Target, single-stranded DNA-binding protein from the Terrabacteria group: MLNRVVLIGRLTRDPELRYTPNGIAVASFTLAVNRPWLNQQGEREADFIPIVVWRKQAENCANYINKGSLVAVDGRMQVRTYETKEGQRRWVTEVVADSVRFLERRESSEPAQDFGAVGSEVEFSEEDLPF

Starting binder, a nanobody numbered sequentially along its chain: QVQLQESGGGLVQAGGSLRLSCAASGITGRMGKMAWYRQTPGKQRERIAIINAGNIANYVDSVKGRFTISRDDAKNTMYLQMNSLIPEDTAVYYCNLLHVSGGRFQYFWGRGTQVTVSS

Predicted starting complex, target first:
């Protein structure tokens, strides 16, 4: 069975981290993924994709990414259903991440402090920011 | 119990520098992401800098190039180097820590330190 989703986008807010009754970590966030084209007003629209991350990677998301972070998600599309209190069936489509890769590059603004430059897991070669 | 204490605030003339520190006590694991916020009277608290567990920092535009956030995990301490200060930087500065350990997560806040920049 083939089910694969690969996305690059920015978080719309900080990840929400929870634990199941069994102590298993789960994180959720929404990824804004820009469309490759402009609309009739010359504006670039985005798709807002719900992402769910489990276990160790969920805790890593809570520790490493925040609102505005650029990430790559490789995962699977999942559709789940639930009933509202009024008895109505609802469908929720989300991506369950197999991996979340942090693409944010380090801000090079530290000449006055004693600390080293530490890149993200993936970084761009733009280290000459004036400070 | 995790507690955060800011220090290093004070009065400085415009164009000057200050270094804020945030010392965490009661840490039983590793520190997660940490942030500096500031608040002027009558306004909501604003996050101005954040540093993740991988030592990657992000800043709001108003402080980019002037402020540098850093962390020393061996000392459980976060810093904010504030250069080229302007009167608009006058605020109470708060540190914030996300601590994830033992099947739970908690946000912790310091009590704040006053920074006043005179013209």
């Amino acid at each position: 069975m083939l089910n694969r989703v690969v996305l690059i986008g920015r978080l719309t807010r900080d990840p929400e981290l929870r634990y199941t009754p069994n102590g298993i970590a789960v994180a959720s966030f929404t990824l804004a993924v820009n469309r490759p084209w402009l609309n009739q007003q010359g504006e670039r629209e985005a798709d807002f994709i719900p992402i769910v991350v489990w276990r160790k990677q969920a805790e890593n998301c809570a520790n490493y990414i925040n609102k505005g972070s650029l990430v790559a998600v490789d995962g699977r599309m999942q559709v789940r259903t639930y009933e509202t209190k009024e008895g109505q069936r609802r469908w929720v489509t989300e991506v369950v991440a197999d991996s979340v890769r942090f693409l944010e590059r380090r801000e090079s603004s530290e000449p006055a402090q004693d600390f080293g430059a530490v890149g993200s897991e993936v970084e761009f070669s733009e280290e000459d920011l004036p400070f | 119990q995790v507690q955060l204490q800011e220090s290093g605030g004070g009065l400085v003339q415009a164009g000057g520098s200050l270094r804020l520190s945030c010392a965490a006590s009661g840490i039983t694991g590793r520190m997660g992401k940490m942030a500096w916020y500031r608040q002027t009277p009558g306004k909501q608290r604003e996050r101005i800098a954040i540093i993740n567990a991988g030592n990657i920092a992000n800043y709001v535009d108003s402080v980019k190039g002037r402020f540098t956030i850093s962390r020393d995990d061996a000392k459980n301490t976060m810093y904010l180097q504030m250069n080229s200060l302007i009167p608009e930087d006058t605020a109470v500065y708060y540190c914030n820590l996300l601590h994830v350990s033992g099947g739970r997560f908690q946000y912790f806040w310091g009590r704040g330190t006053q920074v006043t920049v005179s013209s």

All structures and binding effects described here were computed, and none was measured.

## Trial 1: G32Q

Binder G32, in CDR1, became glutamine. Its contacts were unknown, because the starting design, the first parent, could not be placed reliably on the target. The change was predicted to weaken binding. The variant's placement was also uncertain, so no contact explained the loss.

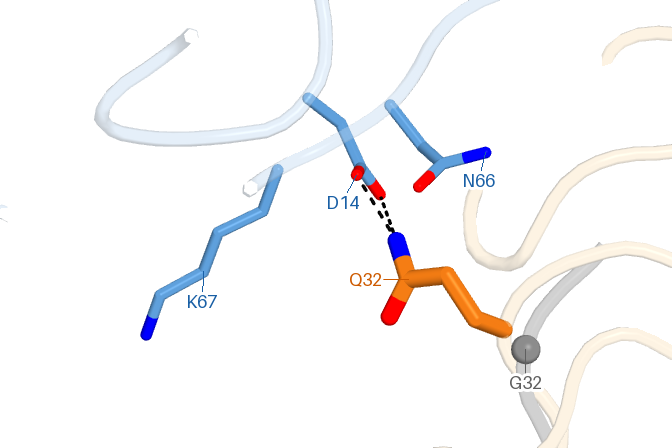
G32Q with target D14, N66 and K67, showing the old residue in gray, the new side chain in orange and target residues in blue. Dashes in these pictures mark polar contacts in a single prediction; only those that persist from model to model count as bonds in the text.

## Trial 2: G54I

Isoleucine replaced binder G54, a CDR2 residue with no known target partner. Computed binding went down. No dependable pose emerged, though a bulky, branched side chain may have been hard for this loop to accommodate.

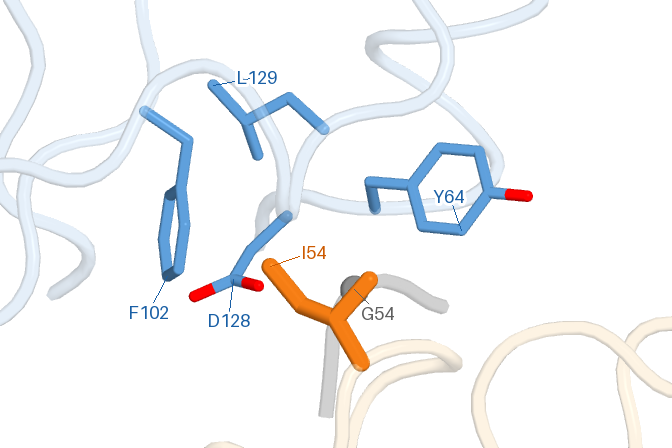
G54I with target Y64, F102, D128 and L129.

## Trial 3: G103I

In the binder's CDR3, G103, whose contacts were undetermined, became isoleucine. The variant came out behind the parent in the prediction. Its position on the target stayed unclear. Glycine permits backbone angles that isoleucine disfavors, and the loop may have needed them.

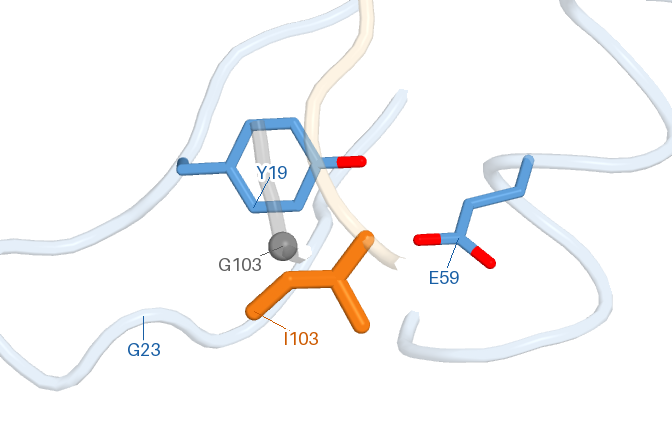
G103I with target Y19, G23 and E59.

## Trial 4: K33V

Binder K33, in CDR1, had no assignable contacts and was changed to valine. Predicted affinity decreased. Without a trustworthy pose, it was unclear whether lysine's reach, its positive charge or something else had mattered.

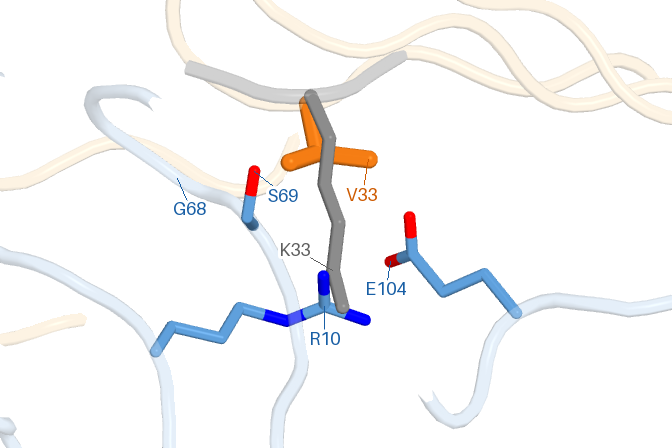
K33V with target R10, G68, S69 and E104.

## Trial 5: Y107V

Valine replaced the aromatic Y107 of the binder's CDR3, whose partners were unknown. Computed binding stayed about level, and the parent was kept. The complex remained poorly defined, so this said little about the ring's role.

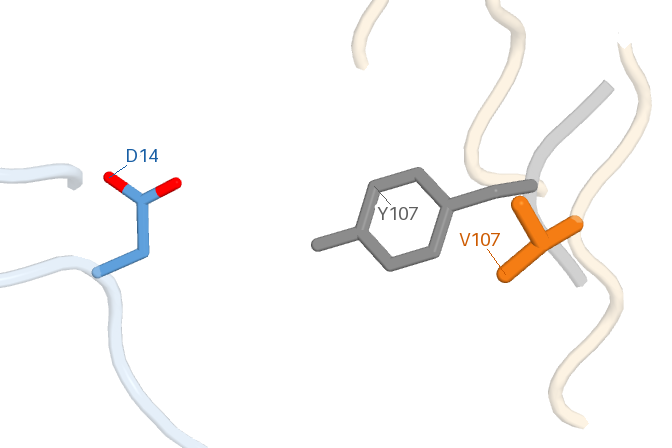
Y107V with target D14.

## Trial 6: N52Q

Binder N52, a CDR2 residue without established contacts, became glutamine, which carries the same amide one carbon farther out. This was predicted to diminish binding. The pose stayed uncertain, but the similar chemistry suggested that side-chain length mattered.

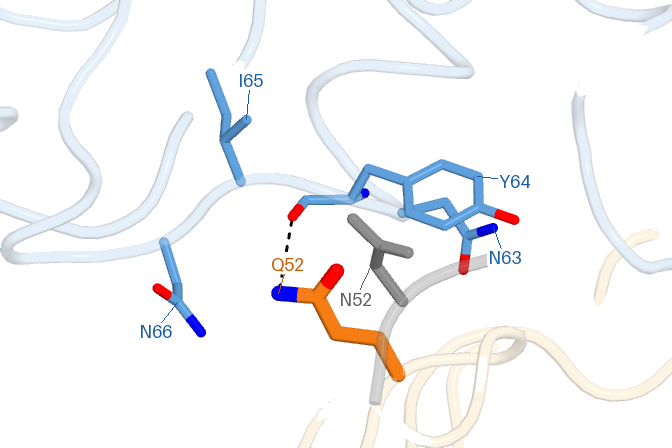
N52Q with target N63, Y64, I65 and N66.

## Trial 7: Y59G

Binder Y59, in CDR2, had no defined contacts and was cut back to glycine. Predicted affinity was essentially unchanged, and the change was not carried forward. The variant could be placed on the target, with G59 just grazing target F115, but this brought no evident advantage.

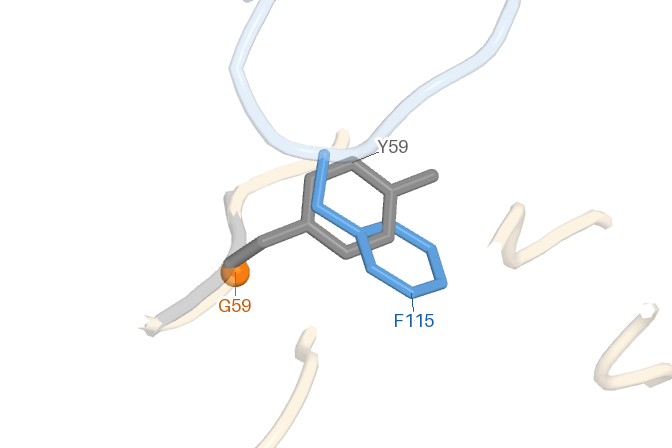
Y59G with target F115.

## Trial 8: G103W

Tryptophan was put at binder G103, whose surroundings in the complex were still unresolved. Computed binding fell below the parent's. No reliable contact appeared for the large ring, and, as with isoleucine, lost loop freedom was a possible cause.

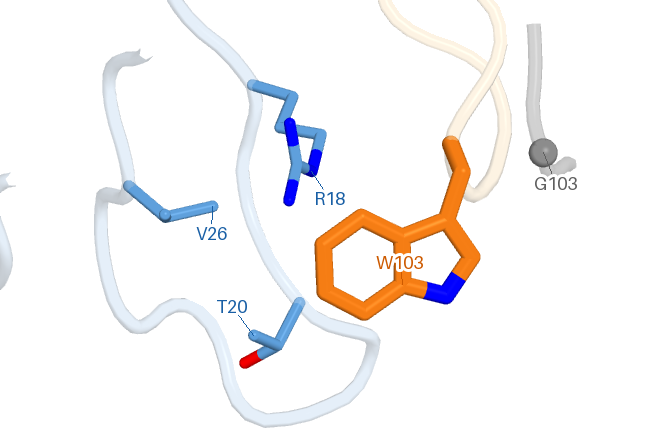
G103W with target R18, T20 and V26.

## Trial 9: K33Y

Binder K33, still without known partners, became tyrosine. The prediction put this variant behind the parent. It too lacked a credible pose. Since neither valine nor tyrosine had matched lysine, a flexible, charged side chain may have suited this position.

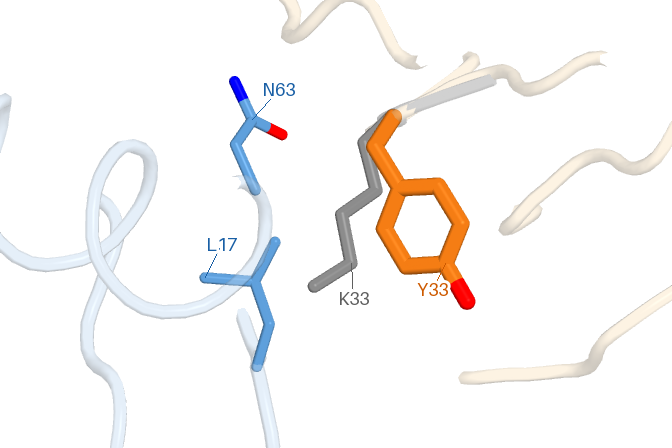
K33Y with target L17 and N63.

## Trial 10: A53E

Glutamate added length and negative charge at binder A53, a CDR2 residue whose contacts could not be read. The change was predicted to weaken binding. The variant's placement was too doubtful to distinguish a cost of size from one of charge.

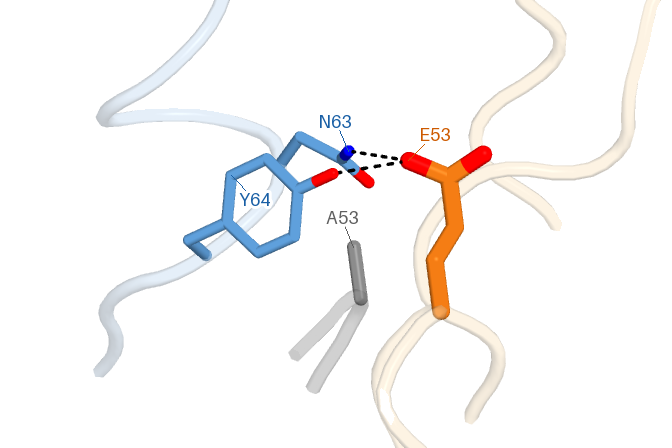
A53E with target N63 and Y64.

## Trial 11: G103L

Binder G103, with no established partner, was changed to leucine. Predicted affinity decreased, and the pose remained unsettled. Leucine branches farther from the backbone than isoleucine does, so the branch point alone seemed unlikely to explain the losses here.

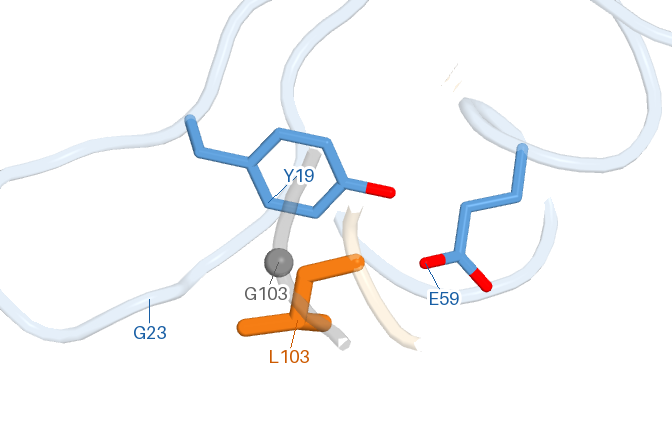
G103L with target Y19, G23 and E59.

## Trial 12: G103D

The short, acidic aspartate replaced binder G103, whose contacts were still unknown. Computed binding went down, with no dependable interface to inspect. Aliphatic, aromatic and charged replacements had all fallen behind, suggesting a need for glycine's small size or flexibility.

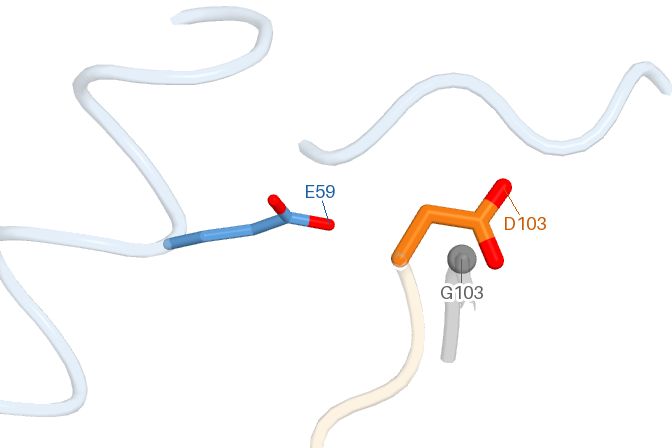
G103D with target E59.

## Trial 13: N52G

Glycine removed the side chain of binder N52, which had no assigned contacts. The variant came out behind in the prediction. It could not be placed reliably either. Both lengthening and removing the side chain had been unfavorable, consistent with a role for an amide at asparagine's reach.

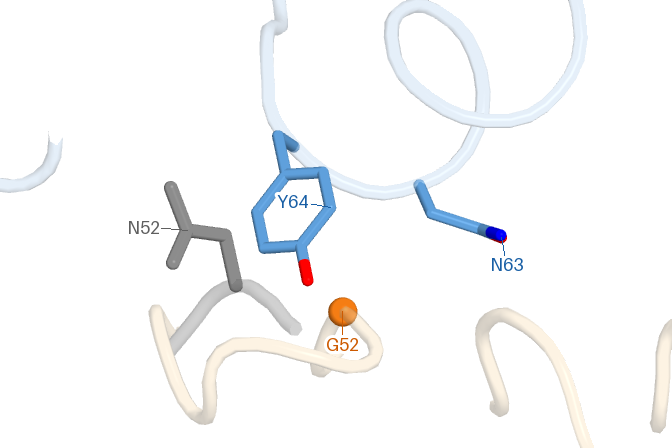
N52G with target N63 and Y64.

## Trial 14: V100L

Binder V100, in CDR3, became the slightly larger leucine. Its contacts in the parent, still the starting design, were unknown. The change was predicted to strengthen binding greatly, and the variant became the parent.

The binder now had a well-defined pose, yet L100 made no consistent contact with the target. Direct contacts therefore did not explain the gain. Leucine may have altered the shape or internal packing of CDR3, allowing other residues to meet the target.

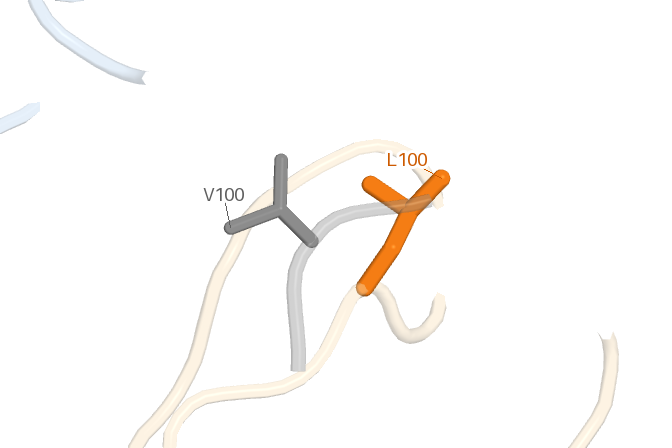
V100L, with no target residue near enough to be drawn.

## Trial 15: K33P

Proline replaced binder K33. In the V100L parent, the lysine side chain hydrogen-bonded to the backbone of target A62. K33 also lay against target N63 and hydrogen-bonded to it through its own backbone. Predicted affinity decreased sharply, and the parent was retained.

The variant no longer had a reliable pose. Proline has neither lysine's terminal amine nor a backbone NH, and it restricts the chain, so it probably disrupted this polar anchor. The earlier losses with valine and tyrosine, which keep the NH, suggested that the side chain itself mattered.

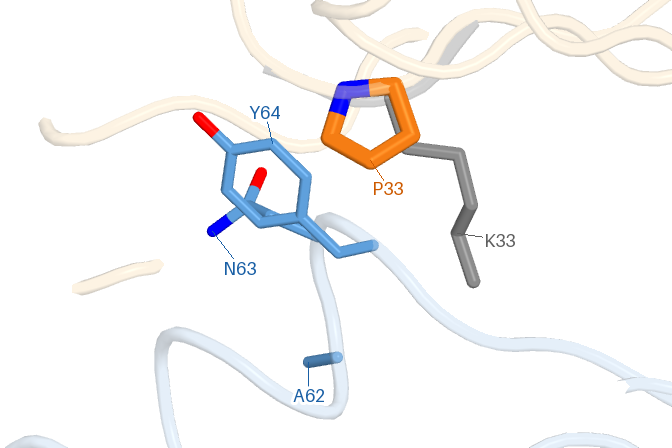
K33P laid onto the parent's pose, with target A62, N63 and Y64.

## Trial 16: A53P

Proline replaced binder A53, which rested against target N63 and Y64 and shared a backbone-to-backbone hydrogen bond with that N63. The change was predicted to boost binding, and V100L+A53P became the parent.

P53 kept the packing against both target residues but lost the hydrogen bond. The pose shifted: binder K33 gained a hydrogen bond to the backbone of target I65, and binder I56 settled against target R106. Proline's compact ring may have stiffened CDR2 in a suitable shape, which, together with the added contacts, could have outweighed the lost bond.

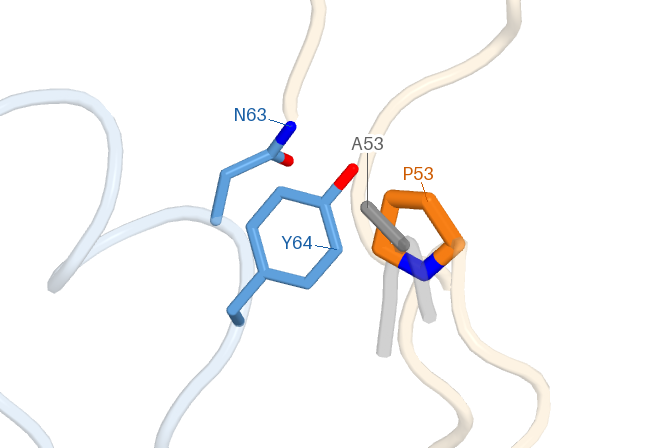
A53P with target N63 and Y64.

## Trial 17: G54S

Binder G54, which only brushed target Y64 and R106, became serine. Computed binding hardly moved, so the parent kept its glycine.

S54 formed a hydrogen bond from its backbone to target R106. Such a bond may add little when it merely replaces bonds to water. Serine's tolerance and the earlier loss with isoleucine suggested a preference for small residues, although the two were tried on different parents.

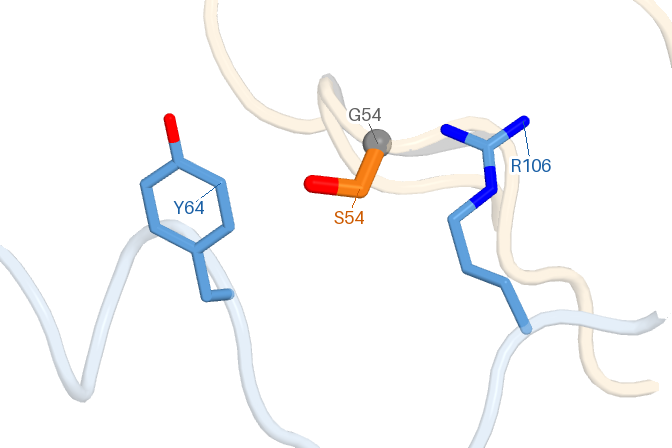
G54S with target Y64 and R106.

## Trial 18: H99A

Binder H99, a CDR3 residue with no persistent target contact, was trimmed to alanine. The variant came out ahead in the prediction, and the change was kept.

A99 did not engage the target consistently either. The pose shifted again, and binder K33 gained packing against target A62 while losing its hydrogen bond to the backbone of target I65. That exchange did not clearly explain the gain. Removing the histidine ring may have let the neighboring loops sit more favorably.

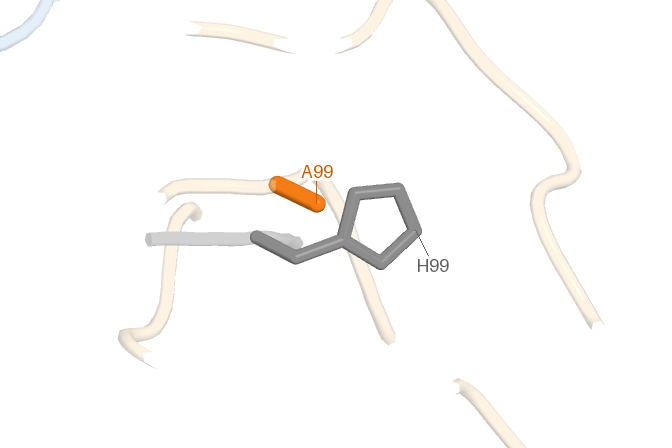
H99A, with no target residue near enough to be drawn.

## Overall best design

The best design carried A53P+H99A+V100L and came out far ahead of the start in the prediction, with a confidently modelled interface.

Its sequence: QVQLQESGGGLVQAGGSLRLSCAASGITGRMGKMAWYRQTPGKQRERIAIINPGNIANYVDSVKGRFTISRDDAKNTMYLQMNSLIPEDTAVYYCNLLALSGGRFQYFWGRGTQVTVSS

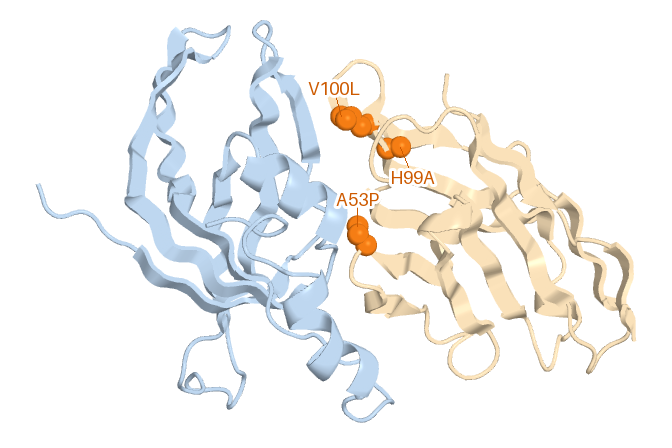
The whole final complex, with the target in pale blue, the binder in pale orange and the side chains changed by A53P+H99A+V100L as orange spheres.

## What the predictions favored

The modelled interface centered on the target's helical residues E59, A62, N63 and Y64. Binder K33 lay against target A62 and N63, hydrogen-bonding to the backbone of the former and, through its own backbone, to the latter. Binder N52 hydrogen-bonded to the backbone of target Y64, and both it and binder P53 packed against that residue. The predictions thus favored a long, flexible hydrogen-bond donor at binder position 33, a short amide at 52 and a compact, rigid ring at 53.

Around this center, binder L98 covered target A62 and N63. Binder F105 rested on target E59 and N63 and made a hydrogen bond from its backbone to target Y19, against which binder R104 also lay. Binder I50 met target N66, and the binder's framework R47 formed a salt bridge with target D14. These positions were never varied, so only their contacts argued for hydrophobic side chains at 50, 98 and 105, a long one at 104 and a positive charge at 47.

Away from direct contact, the predictions favored alanine at binder position 99 and leucine at 100, probably for their effect on loop shape. They argued against replacing binder K33, especially with proline. On the less certain evidence of the unplaced starting design, they also favored keeping binder N52 and G103 and avoiding glutamate at 53 and a bulky, branched side chain at 54.